Biochemist: The target is an archaeal TIGR00270 family protein, with this sequence: MECELCGLVLDTERKVSVGGSTVSVCEHCTRYGKEIFTRNVEASKIGQSNYKIPEEAFLVDDFGKMISQQRQKLEMTQKEFGVFLGVKLSELKMIENGKLRPDDTTVKKMGNKLGLSLFE

The starting design is a 72-residue minibinder: HHLSEEEILKEMKEEILEEIVRILNKMFDKRFEKEKKLYEQGEITEEELDQYEIAYYQQMLDIMVEARKLLQ

A model of the two together, with the target as the first chain:
């Protein structure tokens, strides 16, 4: 099978949503769409592709508080900070209150955007 | 309810800063695409890609600090 975006021969099939359509793409082209996630299928594909997954990574203590403190240091509102991080305002509020833990991919992106190590 | 002039100005400044963040996100995503392509081509490592991303967002934060000073 071939990637519908770049034409590379695929060893594993990955499906993403692009403009409301589901297409089969290679690992590199998943960045151009929202990957369709299922609880067990996503984990299986990651293990098969030898992706580096931080299996032993743990969030720092009081992750939500650290995020809120960084926002306050930057003098940003939650609305502004959510736009900066690419996180919905409602989700950011839950994150800062400790009620929602983002997935590891999101945490890594937040760390890169803030210049912080958010995993122990 | 009637907002004071100070409250209206504060809200306008916050909206301007929010829009500036949206514009900068779009510009930096476009710039970062070049480094993503280099990584996909094997020209740079994942660590080098992360370093570019960190540097781009630090530059964005520096710009936001200056933008906030101008709106005071």
């Amino acid at each position: 099978m071939e990637c519908e975006l770049c034409g590379l021969v695929l060893d594993t099939e990955r499906k993403v949503s692009v403009g409301g359509s589901t297409v089969s793409v290679c690992e590199h082209c998943t960045r151009y769409g929202k990957e369709i996630f299922t609880r067990n299928v996503e984990a299986s594909k990651i293990g098969q592709s030898n992706y580096k997954i931080p299996e032993e990574a743990f969030l720092v203590d009081d992750f939500g508080k650290m995020i809120s403190q960084q926002r306050q240091k930057l003098e940003m509102t939650q609305k502004e900070f959510g736009v900066f991080l690419g996180v919905k305002l409602s989700e950011l509020k839950m994150i800062e209150n400790g009620k929602l833990r983002p997935d590891d991919t999101t945490v890594k992106k937040m760390g890169n955007k803030l210049g912080l190590s958010l995993f122990e | 309810h009637h907002l004071s002039e100070e409250e209206i100005l504060k809200e306008m400044k916050e909206e301007i800063l929010e829009e500036i963040v949206r514009i900068l996100n779009k510009m930096f995503d476009k710039r970062f695409e070049k480094e993503k392509k280099l990584y996909e081509q094997g020209e740079i490592t994942e660590e080098e890609l992360d370093q570019y991303e960190i540097a781009y967002y630090q530059q964005m934060l520096d710009i936001m600090v200056e933008a906030r000073k101008l709106l005071q």

Where do they meet?

Structural biologist: Every structure and outcome here is computed, and none has been confirmed by experiment. The binder lays two helices across a mostly helical site. Target Leu74, Met76, Val83 and Phe84 offer nonpolar surface. The binder's first helix also meets target Thr77, Lys79 and Glu80, while its second runs from target Lys108, Asn112 and Lys113 across to Glu75. Each variant is compared with its parent, the best design so far.

Biochemist: Would N25D+Y39W tighten or loosen the grip on the target?

Structural biologist: Loosen it greatly, the prediction says. Binder Asn25, in the first helix, hydrogen-bonds to the backbone of target Val83, whereas binder Tyr39 has no steady contact. The variant cannot be placed reliably. Aspartate lacks asparagine's hydrogen-bond donor, which may explain the loss, though the tryptophan could contribute.

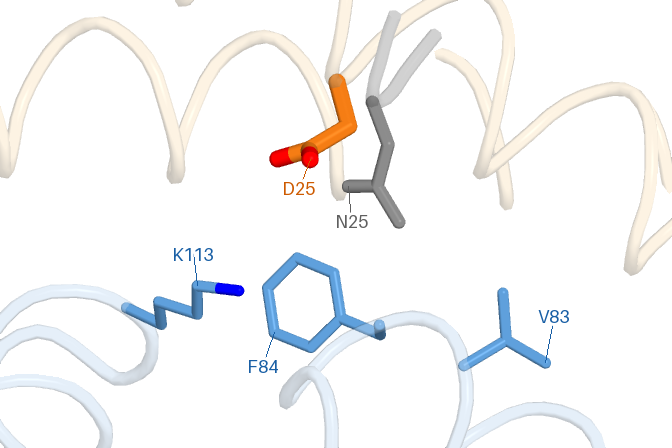
N25D, with the old side chain gray, the new one orange, and target Val83, Phe84 and Lys113 blue. Only one of the repeated predictions is pictured each time, with dashes for its possible hydrogen bonds; the text counts only contacts that most of the models share.

Biochemist: Is R22E+M60L expected to enhance or reduce affinity?

Structural biologist: It is expected to reduce it. In the parent, Arg22 rests against target Val83, and Met60, in the second helix, against target Phe84. One substitution reverses a charge and the other branches a flexible side chain. With no dependable model of the new complex, I cannot say which matters.

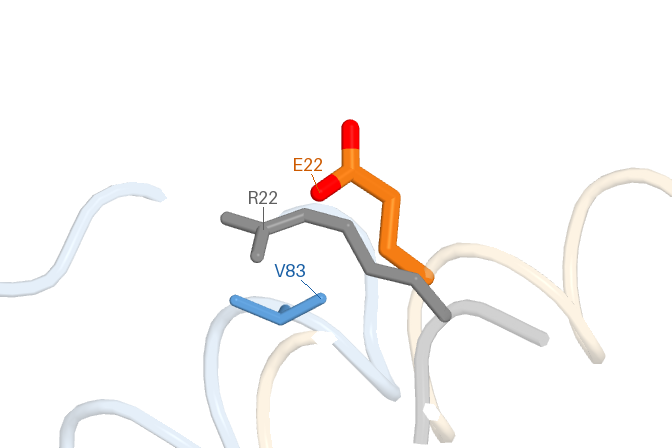
R22E beside target Val83.

Biochemist: Is E53D bad news for binding?

Structural biologist: Yes, predicted binding suffers badly. Binder Glu53, in the second helix, lies against target Asn112 and hydrogen-bonds to it. Aspartate keeps the charge but is one methylene shorter, so reach or geometry probably matters here. The variant's own contacts are uncertain.

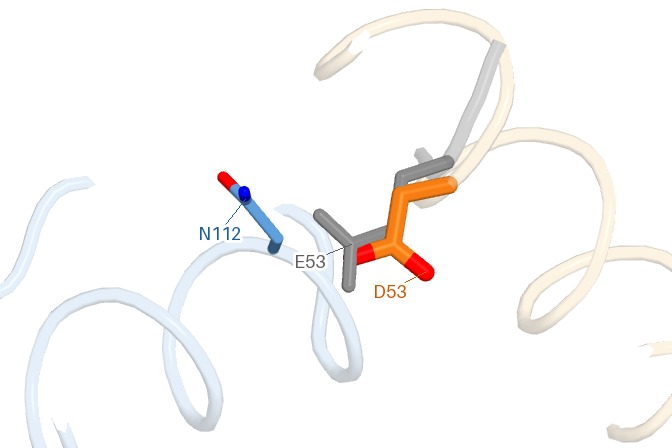
E53D near target Asn112, with the variant superimposed on the parent's pose.

Biochemist: How would you classify E18G: enhancing, neutral or detrimental?

Structural biologist: Strongly detrimental to predicted affinity. Binder Glu18, in the first helix, leans on target Lys79 and Val83. Glycine removes that side chain and also tends to destabilise helices. Either effect might explain why no convincing bound arrangement emerges.

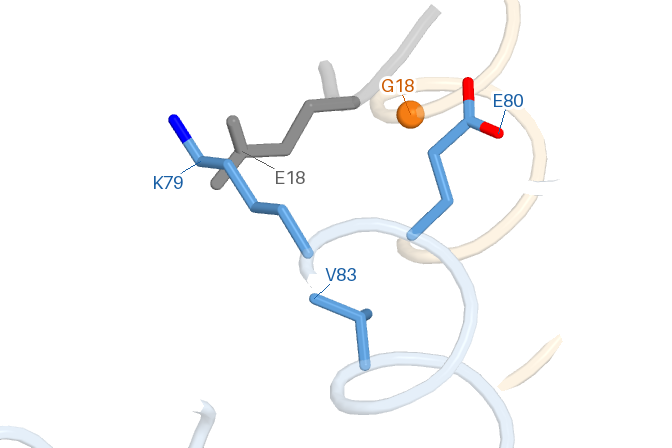
E18G with target Lys79, Glu80 and Val83.

Biochemist: Should the Y57E variant bind worse than the parent?

Structural biologist: Yes, far worse, as modelled. Binder Tyr57, in the second helix, sits against target Phe84 and Lys113. Glutamate might look like a partner for the lysine, but the variant finds no clear placement. Perhaps a charge is poorly tolerated so close to the nonpolar phenylalanine ring.

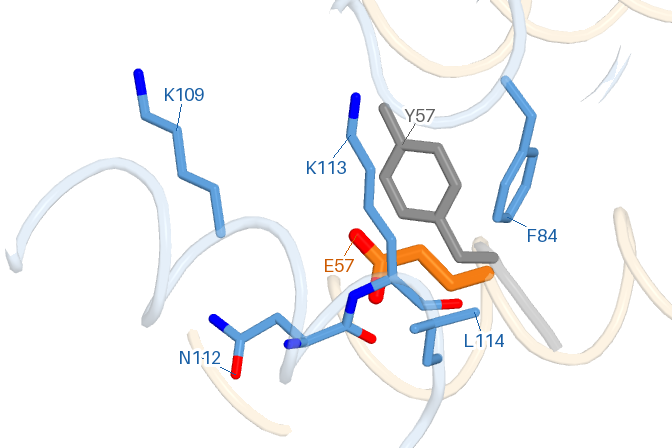
Y57E overlaid on the parent's pose, near target Phe84, Asn112 and Lys113.

Biochemist: How would you characterise the outcome of E40R+R68K?

Structural biologist: Impaired binding is predicted. Binder position 40 makes no steady contact either way. Binder Arg68, late in the second helix, touches target Glu75, hydrogen-bonds to its backbone and forms a salt bridge with target Glu80. Lysine keeps the bridge but loses Glu75, suggesting that arginine's broader head serves both partners better.

Elsewhere, binder Leu17 and Met64 gain packing, but binder Glu14 loses target Thr77, and binder Arg22 and Asn25 lose their interactions with target Val83.

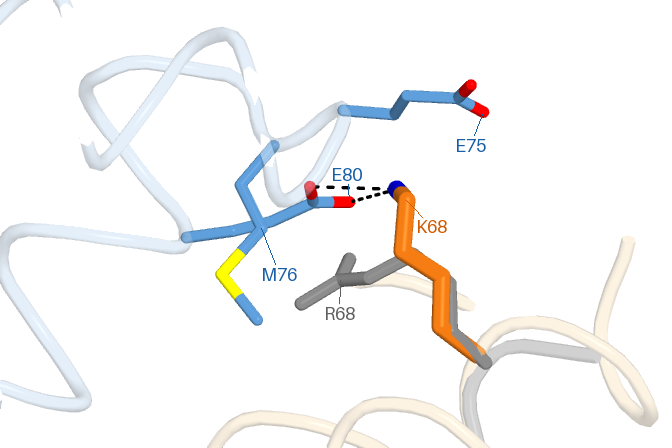
R68K with target Glu75, Met76 and Glu80, the parent superimposed on the new pose.

Biochemist: Would E46N+Y57F tighten or loosen the hold?

Structural biologist: The computed hold is much looser. Binder Glu46 has no steady target contact, while Tyr57 meets target Phe84 and Lys113. Phenylalanine keeps the ring and drops the hydroxyl, so a polar group may be useful there. That is tentative, since the bound arrangement is unresolved and E46N could also be responsible.

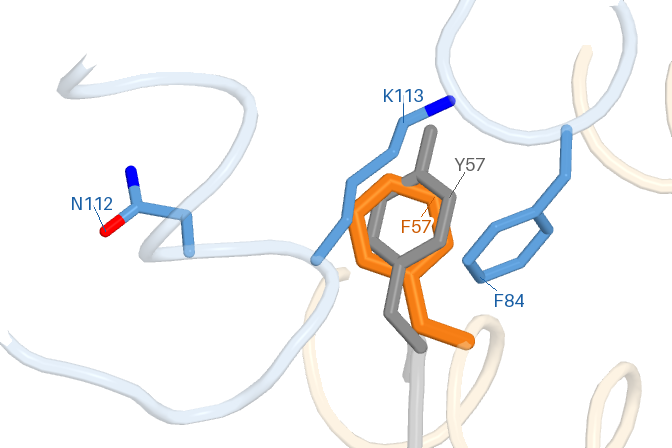
Y57F beside target Phe84, Asn112 and Lys113.

Biochemist: Do you expect V21A to be affinity-enhancing or affinity-reducing?

Structural biologist: I expect it to be reducing. Binder Val21, in the first helix, touches target Glu80, Val83 and Phe84, and alanine reaches only Val83. Binder Glu14 also loses target Thr77. Binder Asn25 gains a hydrogen bond to the target Phe84 backbone, and binder Met64 gains target Glu80, but these apparently cannot replace the missing nonpolar bulk.

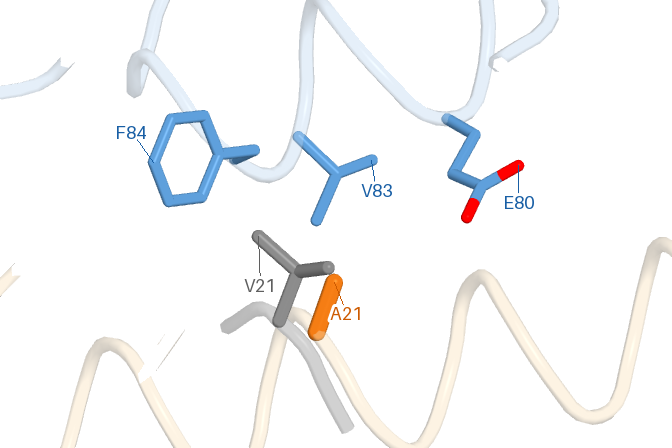
V21A with target Glu80, Val83 and Phe84.

Biochemist: Does E33A+Y57R spell trouble for binding?

Structural biologist: Yes, modelled binding falls sharply. Binder Glu33 has no regular partner on the target. Arginine at binder position 57 would put a positive charge where tyrosine meets target Phe84 and Lys113, and the lysine could repel it. No trustworthy pose is available to check that, and the substitutions are not separated.

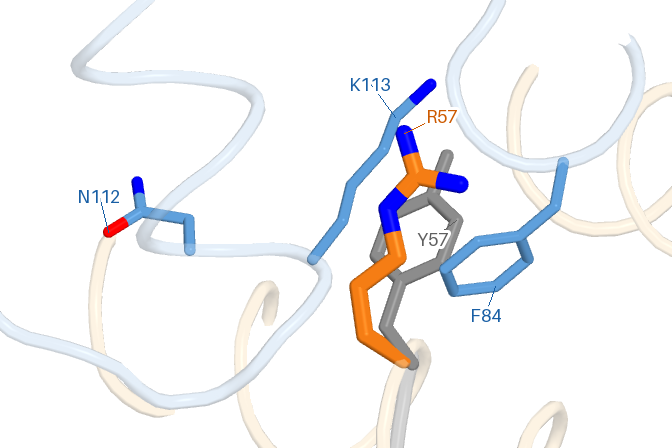
Y57R overlaid on the parent's pose, with target Phe84, Asn112 and Lys113.

Biochemist: Is E18D enhancing, neutral or detrimental?

Structural biologist: Severely detrimental, by prediction. The parent's Glu18 lies along target Lys79 and Val83, and with aspartate the docking becomes uncertain. Negative charge alone is evidently insufficient. Like glycine, aspartate offers less packing surface and suits a helix less well than glutamate, which could account for both results.

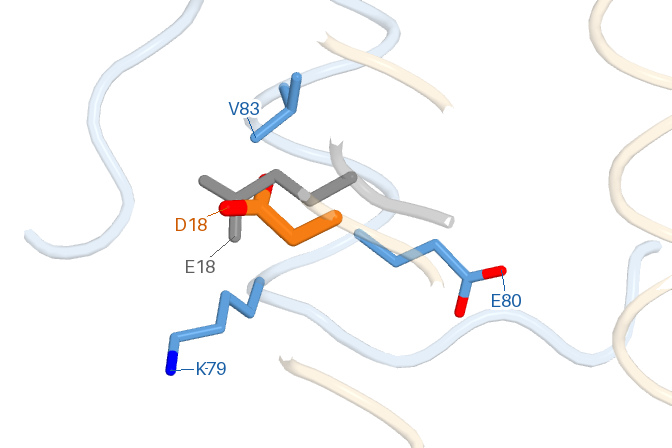
E18D near target Lys79, Glu80 and Val83.

Biochemist: Should E40L+E53N bind less well than the parent?

Structural biologist: Yes, it is predicted to bind far less well. Binder Glu40 has no stable contact, while Glu53 hydrogen-bonds to target Asn112. Asparagine is shorter and uncharged. The new contacts cannot be assigned and E40L may play a part, but the result echoes E53D.

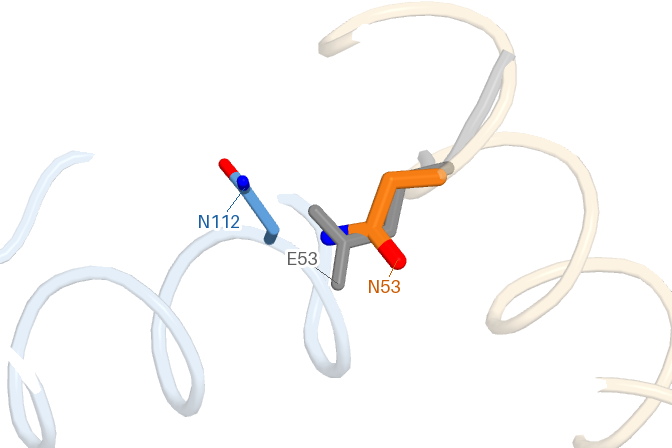
E53N beside target Asn112, with the variant placed on the parent's pose.

Biochemist: What is the binding outcome of E14Q?

Structural biologist: Predicted binding is essentially unchanged. At this position in the binder's first helix, glutamate and glutamine both rest against target Thr77, so the charge seems dispensable in this setting. The starting design remains the parent.

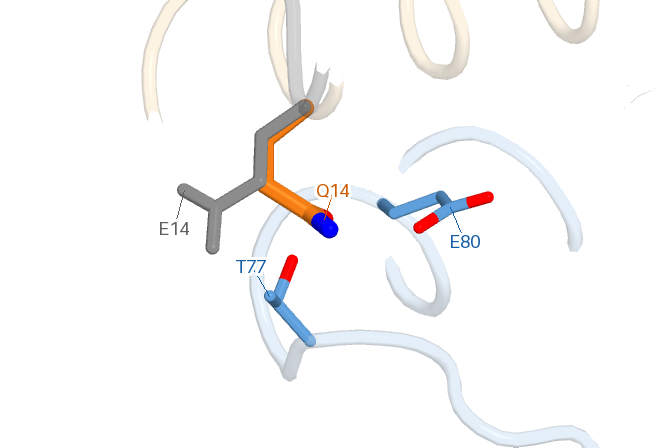
E14Q with target Thr77 and Glu80.

Biochemist: Would L17K+Y57D strengthen or weaken the grip?

Structural biologist: Weaken it greatly, according to the prediction. Binder Leu17 only grazes target Glu80. Aspartate at binder position 57 removes the ring lying against target Phe84 and Lys113, and the variant has no well-defined pose. That fits the trouble with other charges there, although L17K may share the blame.

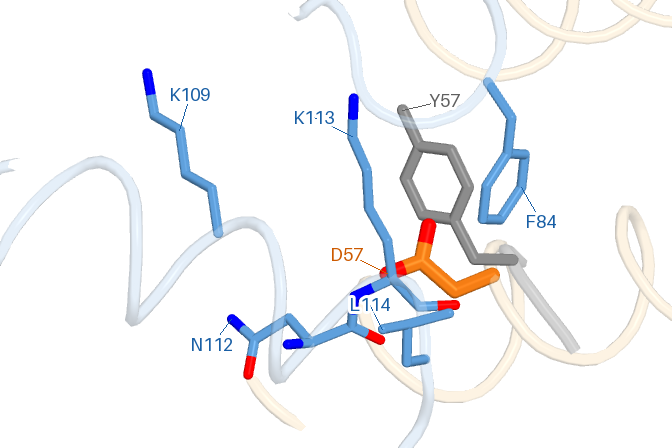
Y57D superimposed on the parent's pose, near target Phe84, Asn112 and Lys113.

Biochemist: Is Y57N expected to raise or lower affinity?

Structural biologist: It is expected to raise it, and this variant becomes the parent. Binder Asn57 gives up tyrosine's contact with target Phe84, but stays against target Lys113 and adds a hydrogen bond to it. A ring is therefore not required. The position seems to prefer a neutral side chain that can hydrogen-bond, which describes asparagine and tyrosine but excludes phenylalanine and the charged replacements.

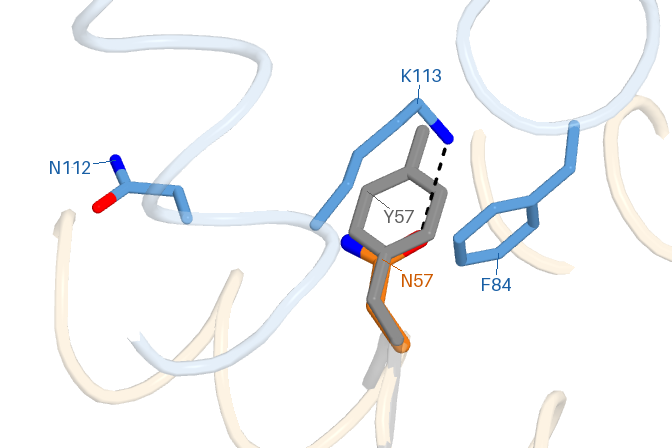
Y57N with target Phe84, Asn112 and Lys113, the earlier binder overlaid on the new pose.

Biochemist: On that parent, is E53D+Q59M bad news?

Structural biologist: Yes, computed binding suffers. Binder Asp53 still touches and hydrogen-bonds to target Asn112, binder position 59 has no steady contact before or after, and binder Asn25 even gains a hydrogen bond to target Lys113. The contacts don't explain the decline, though its direction matches E53D alone.

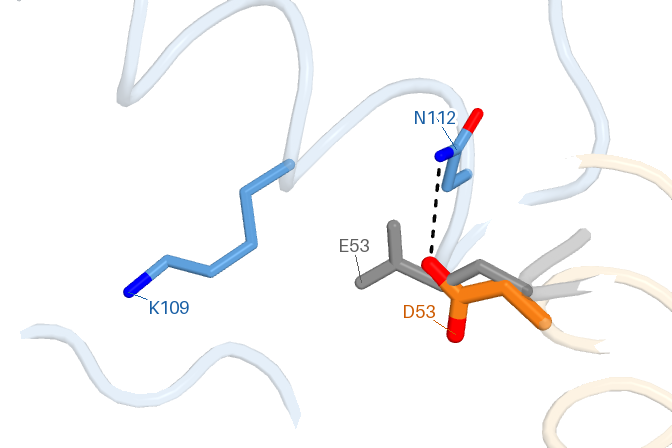
E53D with target Lys109 and Asn112.

Biochemist: Would you class E18V+Y56I as enhancing, neutral or detrimental?

Structural biologist: Enhancing, as predicted, and both substitutions carry forward. In this parent, Glu18 touches only target Lys79, while valine touches target Glu80 too. Binder Glu14 gains a hydrogen bond to target Thr77, and binder Leu17 settles against Glu80. Valine may supply nonpolar surface that glycine and aspartate lack. Binder position 56 has no steady contact in either form, but an indirect contribution remains possible.

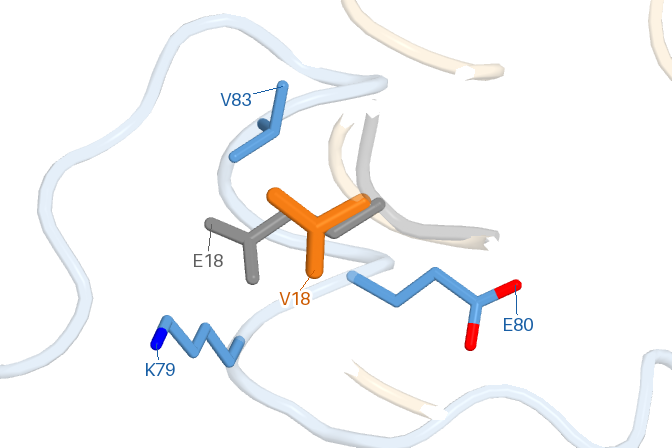
E18V beside target Lys79, Glu80 and Val83.

Biochemist: Should V21L+M60I bind worse than its parent?

Structural biologist: No, it is predicted to bind better, and it becomes the parent. Binder Leu21 keeps target Phe84 and trades target Val83 for Glu80, while binder Ile60 meets Phe84 as methionine does. Binder Asn57 now touches that ring too.

A snugger fit around Phe84 may outweigh the apparent costs: binder Glu14 comes against the like-charged Glu80, and binder Arg68 loses contact with target Met76. Neither substitution can take the credit alone.

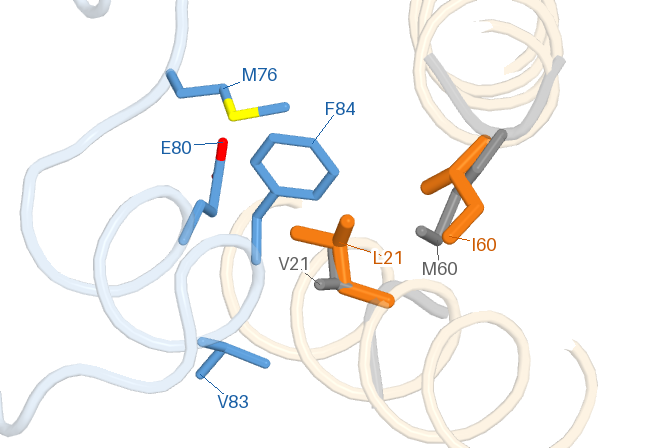
V21L+M60I with target Met76, Glu80, Val83 and Phe84, the earlier binder superimposed on the new pose.

Biochemist: How would you characterise binding with E43K+N57Y?

Structural biologist: Impaired, in the prediction, so the parent stays. Binder position 43 sits in a loop without steady target contact. The restored tyrosine touches target Phe84 and Lys113 but lacks asparagine's hydrogen bond to the lysine. The pose shifts, and binder Glu46 gains a salt bridge with target Lys108. The lost hydrogen bond is a plausible cause, consistent with Y57N, though E43K could matter too.

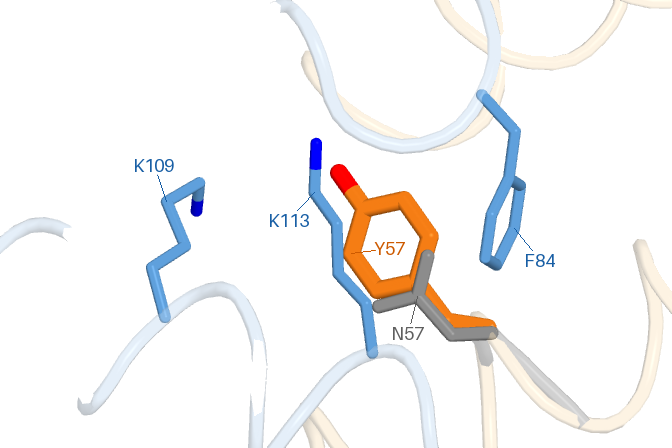
N57Y with target Phe84, Lys109 and Lys113, the parent overlaid on the new pose.

Biochemist: Which design is best overall?

Structural biologist: The one carrying E18V+V21L+Y56I+Y57N+M60I. Its interface is modelled with confidence, and it is predicted to bind far better than the start: HHLSEEEILKEMKEEILVEILRILNKMFDKRFEKEKKLYEQGEITEEELDQYEIAINQQILDIMVEARKLLQ

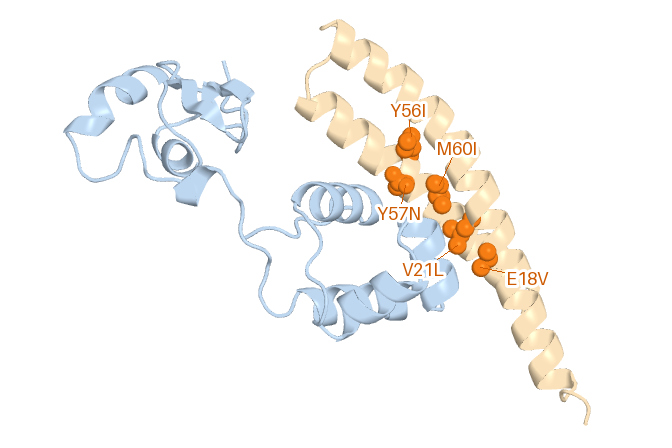
The whole final complex, with the target pale blue, the binder pale orange and side chains that differ from the start as orange spheres.

Biochemist: What does this target want from a binder?

Structural biologist: The predictions favor nonpolar packing around target Phe84, supplied by binder Leu21, Ile60 and Leu61, with binder Met64 against target Met76 and binder Val18 against target Lys79 and Glu80.

Around that centre they favor polar groups of particular reach. Binder position 57 does best with a neutral amide that bonds to target Lys113. Binder Glu53 reaches target Asn112 and Lys109, binder Asn25 bonds to the backbone of target Val83, and binder Arg68 spans target Glu75 and Glu80. The support for Asn25 and Arg68, like that for Val18, Leu21 and Ile60, comes from paired substitutions.

On the binder, the predictions argue against shrinking position 21, shortening position 53, placing glycine or aspartate at 18, or putting a charge at 57. They favor side chains that fit in length and shape, since keeping the same charge is often not enough.